Our target is ferredoxin, a small iron-sulfur electron carrier, with this sequence: MVKVTIDREGCISCEACWLLCPDFFEQNPNDELSQVTKPYRLGDDPAEGDAPASQEDCVREAADQCPVTVIFVED

Our starting design is a 94-residue minibinder: HLSRRNRRLVEKFEDMVDFIITLRNRIRRMRREGASYEAVDFVIGLFERNIGKAERLLRENPQLRRLASREHMRMFRQLQRDRIRLRREADRMQ

Predicted structure:
């Protein structure tokens, strides 16, 4: 399980993260920024979540492919 | 000496333009490699949506036309022209 944090202020809404890892990332419909989906979100914070082992590979790929490097993965 | 807010907006716009360029290059590569209409249309859709987001940022923050680099503004205008051509070319694949 890894902790995932999104610097949503820096997000450019490019769509890469939720296209690569749709179970974990989604577009917030109000501000269009990347957020963690509800099953993995820590509390009510759209910027923070815990990824289980089954999501770890796609979450790391989304972080690597983010053009502005606003997705952070901590073991 | 830009304000902190304007610096972040310029950075955001220029980052958007840079990403849109990678999408254009991907579309061109996919066409050279014989990708299906459906695959090309998917990436063109993403390309067009990201252009729209950058256009909205410029509309909402008109000072960016002066503050963003001349090179990024020139590249963005070219991407807007490329969108029209690439969409027309993809429509002919149907």
């Amino acid at each position: 399980m890894v902790k995932v944090t999104i610097d949503r202020e820096g997000c450019i809404s490019c769509e890469a993260c939720w296209l690569l890892c749709p179970d974990f990332f989604e577009q917030n419909p109000n501000d269009e920024l990347s957020q963690v989906t509800k099953p993995y979100r820590l509390g009510d914070d759209p910027a923070e979540g815990d990824a289980p082992a089954s999501q770890e590979d796609c979450v790391r790929e989304a972080a690597d492919q983010c053009p502005v490097t606003v997705i952070f993965v901590e073991d | 000496h830009l304000s902190r807010r304007n610096r972040r907006l310029v950075e955001k716009f220029e980052d958007m333009v840079d990403f849109i360029i990678t999408l254009r290059n991907r579309i061109r590569r996919m066409r050279r490699e014989g990708a299906s209409y459906e695959a090309v249309d998917f990436v063109i859709g993403l390309f067009e949506r990201n252009i729209g987001k950058a256009e909205r940022l410029l509309r909402e923050n008109p000072q960016l036309r002066r503050l963003a680099s001349r090179e990024h503004m020139r590249m963005f205008r070219q991407l807007q022209r490329d969108r029209i051509r690439l969409r027309r070319e993809a429509d002919r694949m149907q």

The site is mostly loop. The target offers a nonpolar patch made of Ile12, Cys14, Pro67 and Val68, with Leu19 on a nearby helix and the acidic Glu9, Glu15 and Glu32 around it. The binder meets this surface with its first two helices.

Nothing here is measured in a lab: every structure and every outcome is a computer prediction. Each candidate makes one substitution in the best design so far, which we'll call the incumbent.

We begin on the binder's first helix. With Asp15→Phe in place, the binder is predicted to fall far short of the incumbent. The aspartate rests against the target's Val68, while the variant has no reliable bound position. A ring beside a valine sounds reasonable, but it may be too bulky here.

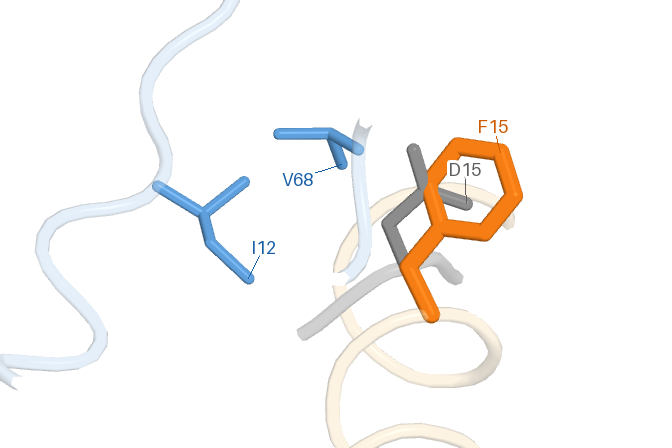
Asp15→Phe, with the old side chain in gray, the new one in orange, and the target's Ile12 and Val68 in blue. These views use one predicted model apiece and draw its polar contacts as dashes; the text counts only contacts that most of the models share.

For predicted binding, the next substitution, Lys12→Ser, is very harmful. This first-helix lysine lies against the target's Ile12, and with serine the binder can't be placed with confidence. Serine is probably too short to replace that contact.

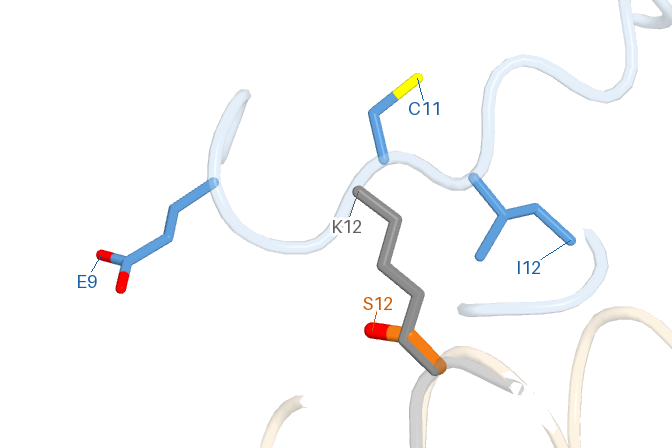
Lys12→Ser, laid onto the incumbent's pose, with the target's Glu9, Cys11 and Ile12.

A quick look at Met16→Val: it seems to hurt modelled binding badly. The methionine, also on the first helix, touches the target's Ile12 too, and no convincing complex emerges with valine. Both are nonpolar, so the trouble may be valine's shorter reach or its poorer fit in a helix.

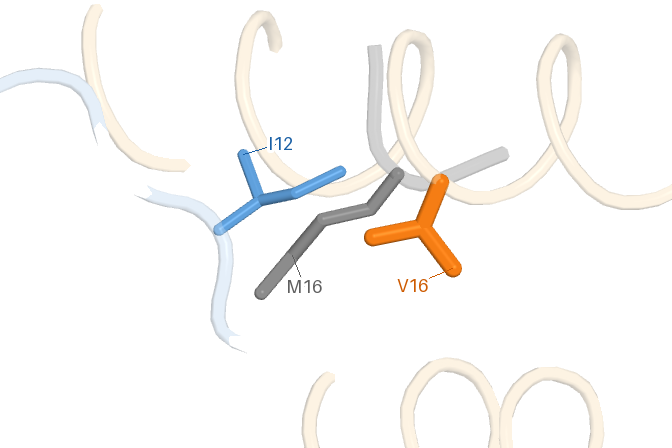
Met16→Val beside the target's Ile12.

Over on the second helix, we try Lys53→His, and the predicted grip loosens. Lysine sits against the target's Ser13, hydrogen-bonds to its backbone and forms a salt bridge with Glu15. Histidine still touches Ser13 but exchanges those polar links for a hydrogen bond to the target's Glu32, plausibly a poor trade. Elsewhere, binder Phe19 picks up target Ile12, and binder Leu46 leaves target Leu19.

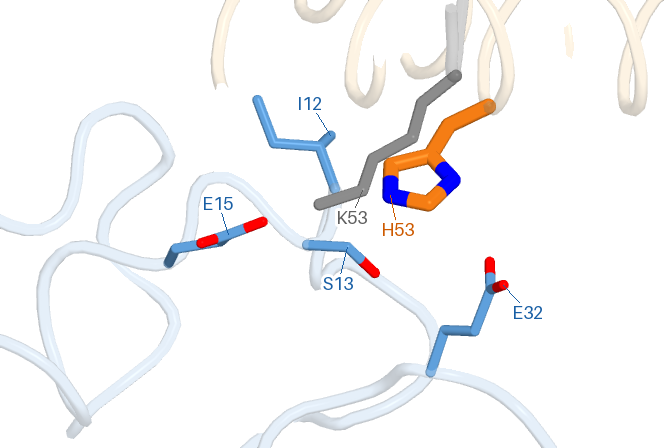
Lys53→His among the target's Ile12, Ser13, Glu15 and Glu32.

Of the incumbent and the Phe42→Arg candidate, the better predicted binder is the incumbent, by far. The second-helix phenylalanine covers the target's Leu19, whereas the arginine version finds no dependable pose. A charged group is likely a poor partner for that leucine.

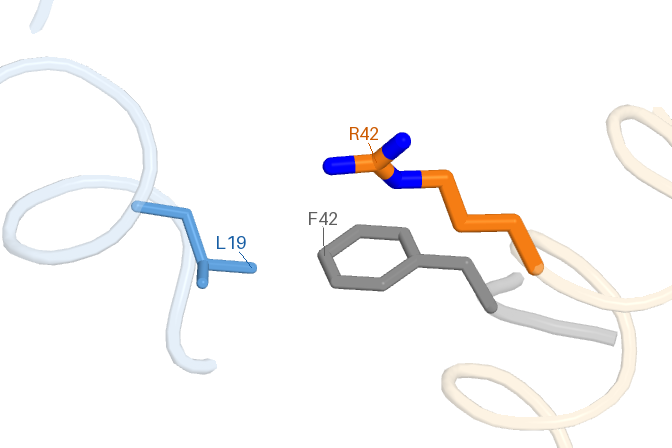
Phe42→Arg next to the target's Leu19.

With Lys12→Leu in place, the binder is expected to underperform the incumbent severely. Leucine might seem a natural replacement for lysine against the target's Ile12, yet the binder's placement becomes uncertain. Apparently a greasy side chain isn't enough, and lysine's length or charged tip matters.

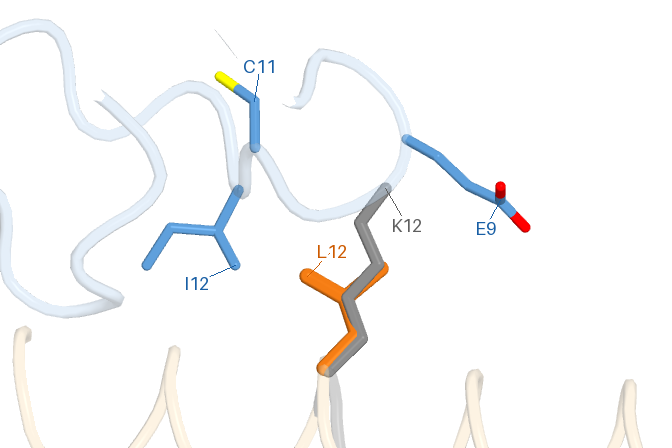
Lys12→Leu, superimposed on the incumbent's pose, with the target's Glu9, Cys11 and Ile12.

For computed binding, Asn50→Met on the second helix is beneficial. Asparagine touches the target's Cys14 and hydrogen-bonds to its backbone, while methionine settles against the target's Ile12. Binder Phe19 gains contact with that isoleucine too, although binder Leu46 loses target Leu19 and binder Lys53 loses its hydrogen bond to target Ser13. Fuller burial of the isoleucine seems to outweigh the losses. This candidate becomes the incumbent, and we carry Met50 forward.

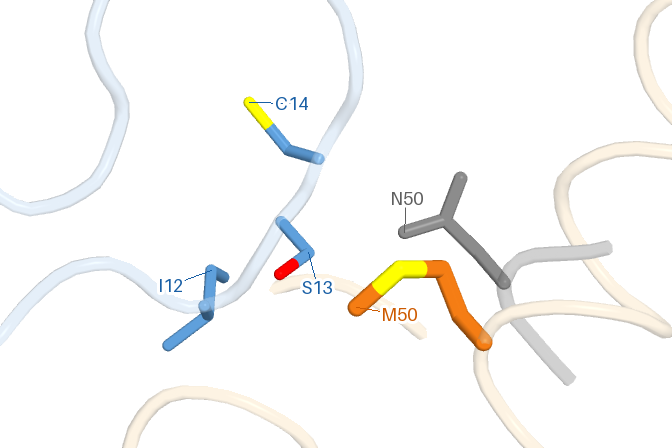
Asn50→Met alongside the target's Ile12, Ser13 and Cys14.

A quick check of Ile44→Val: it looks neutral for predicted binding. Neither side chain at this second-helix position makes a lasting contact with the target, which probably explains why. We keep the isoleucine.

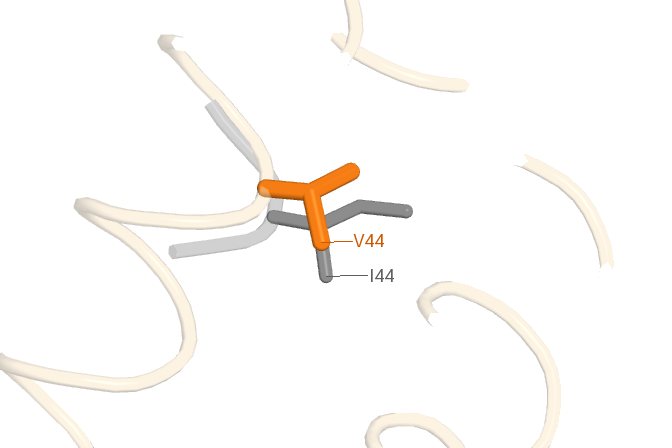
Ile44→Val, with no target residue near enough to draw.

The modelled grip of the Arg56→Lys candidate neither tightens nor loosens appreciably. Either residue reaches from the second helix to form a salt bridge with the target's Glu32, so either positive group seems to serve. The incumbent stays.

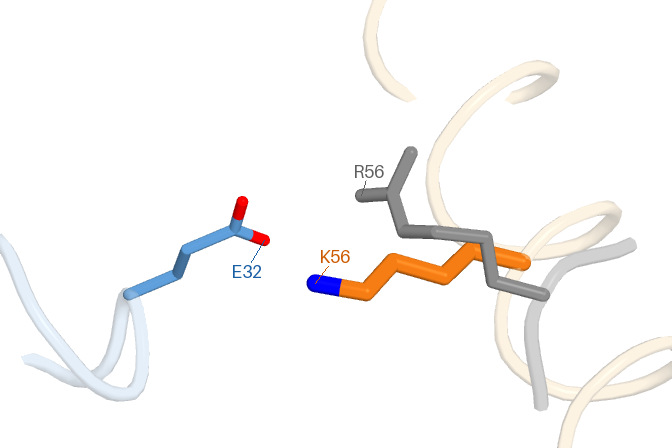
Arg56→Lys facing the target's Glu32.

Between the incumbent and the Arg8→Met candidate, the prediction favors neither. In the incumbent, this first-helix arginine forms salt bridges with the target's Asp7 and Glu9 and leans on the latter. Methionine keeps only the packing against Glu9, which suggests those bridges add little. We stay with arginine.

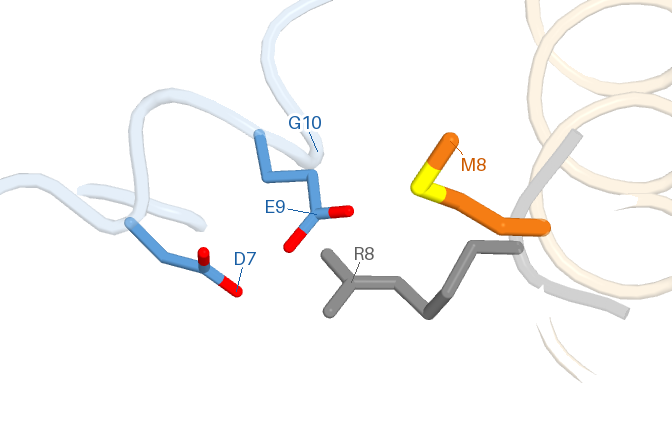
Arg8→Met near the target's Asp7, Gly10 and Glu9.

With Leu46→Gly in place, the binder is predicted to trail the incumbent. Leucine lies along the target's Glu15, and glycine makes no stable contact, although binder Lys53 regains its hydrogen bond to the backbone of target Ser13. The cost may come from lost packing, a more flexible second helix, or both.

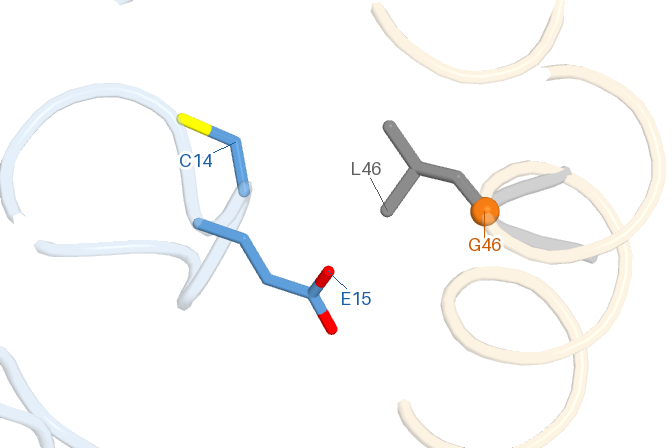
Leu46→Gly beside the target's Cys14 and Glu15.

For expected binding, Lys53→Gln is very damaging. In this incumbent the lysine simply rests on the target's Ser13, and glutamine gives that up for a hydrogen bond to the target's Glu32. As with histidine, that bond doesn't appear to make up for losing a positive charge near two glutamates.

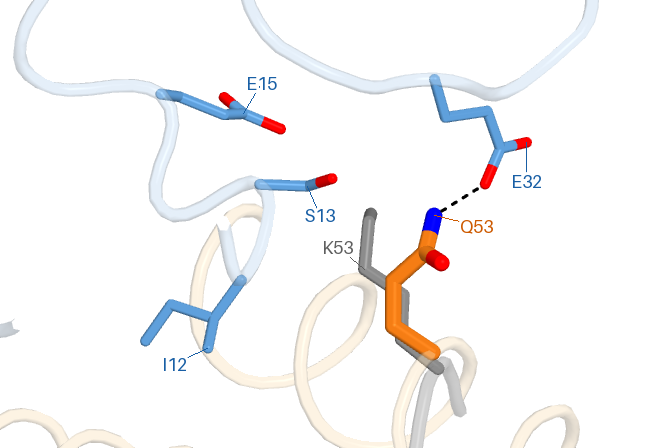
Lys53→Gln with the target's Ile12, Ser13, Glu15 and Glu32.

A quick pass on Phe19→Val: it seems to hurt computed binding sharply. From the first helix, the ring spans the target's Ile12, Cys14 and Pro67. With valine there is no trustworthy pose, presumably because so small a side chain can't cover that patch.

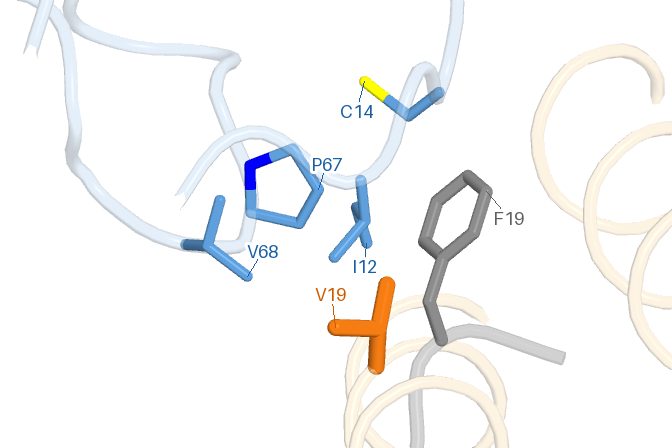
Phe19→Val with the target's Ile12, Cys14, Pro67 and Val68.

The predicted grip of the Arg49→Gly candidate loosens. Arginine pairs with the target's Glu15 in a salt bridge, and glycine has no steady partner. Glycine may also soften the second helix, so we can't assign the whole loss to charge.

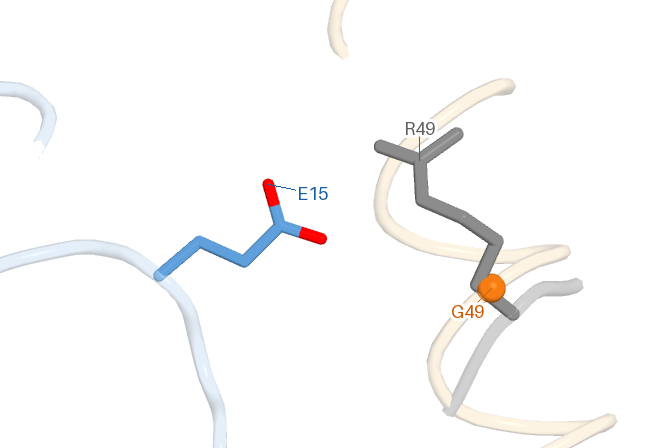
Arg49→Gly opposite the target's Glu15.

Of the incumbent and the Lys53→Arg candidate, the better predicted binder is the candidate. Where lysine only touches the target's Ser13, arginine keeps that contact, hydrogen-bonds to the serine's backbone and forms salt bridges with the target's Glu15 and Glu32. Its broad, charged head can engage several partners at once, which likely explains the gain. This is our new incumbent, with Arg53 joining Met50.

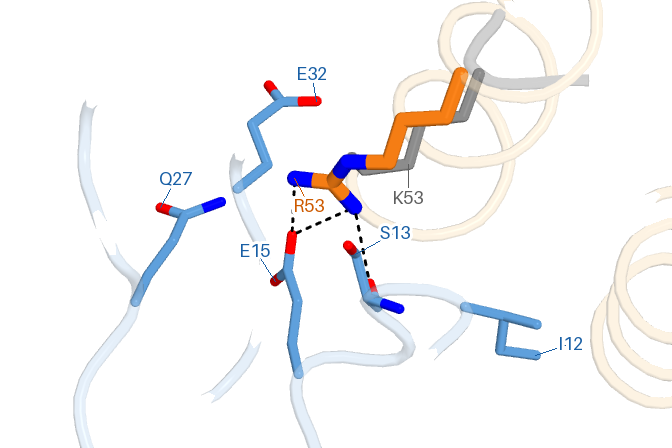
Lys53→Arg among the target's Ile12, Ser13, Glu15, Gln27 and Glu32.

With Lys12→Glu in place, the binder is computed to do far worse than the incumbent. Here the lysine donates hydrogen bonds to the backbone of the target's Glu9 and Cys11, while the variant has no well-defined position on the target. Glutamate's side chain can't donate those bonds, and the acidic surface probably repels it.

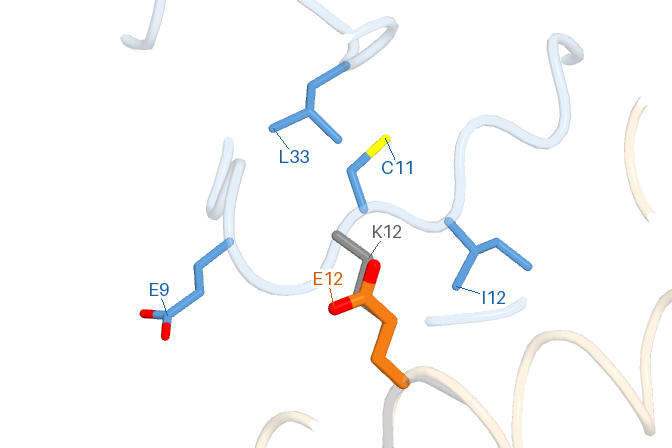
Lys12→Glu, overlaid on the incumbent's pose, with the target's Glu9, Cys11, Ile12 and Leu33.

The best design overall, then, carries Asn50→Met and Lys53→Arg. Its interface is modelled with confidence, and it is predicted to bind far better than the start. Here is its sequence: HLSRRNRRLVEKFEDMVDFIITLRNRIRRMRREGASYEAVDFVIGLFERMIGRAERLLRENPQLRRLASREHMRMFRQLQRDRIRLRREADRMQ

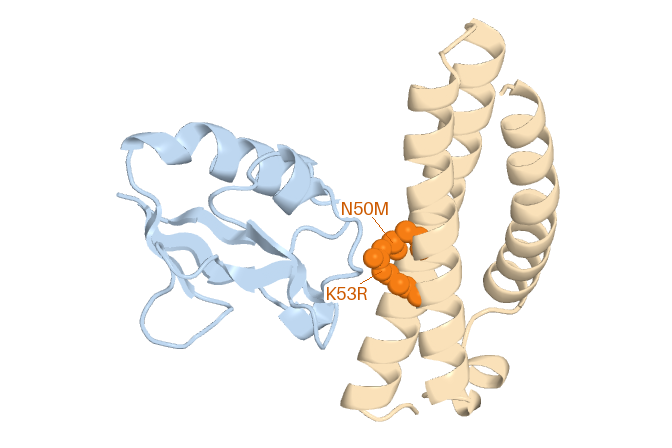
The whole final complex, with the target in pale blue, the binder in pale orange, and the changed side chains, Met50 and Arg53, as orange spheres.

So what does this target want from a binder? The predictions favor generous nonpolar cover for the target's Ile12, supplied by the binder's Met16, Phe19 and Met50, along with binder Phe42 on target Leu19 and binder Leu46 along target Glu15. Around that core they favor positive charge on the binder: Lys12 reaching the loop backbone, Arg49 pairing with target Glu15, and Arg53 bridging target Glu15 and Glu32. There is some latitude at binder positions 8, 44 and 56, which accept methionine, valine and lysine respectively.

On the binder, the predictions argue against shrinking positions 16 or 19 to valine, putting glycine at 46 or 49, replacing Asp15 with a bulky ring, placing arginine at 42, or giving up the long, positive side chains at 12 and 53.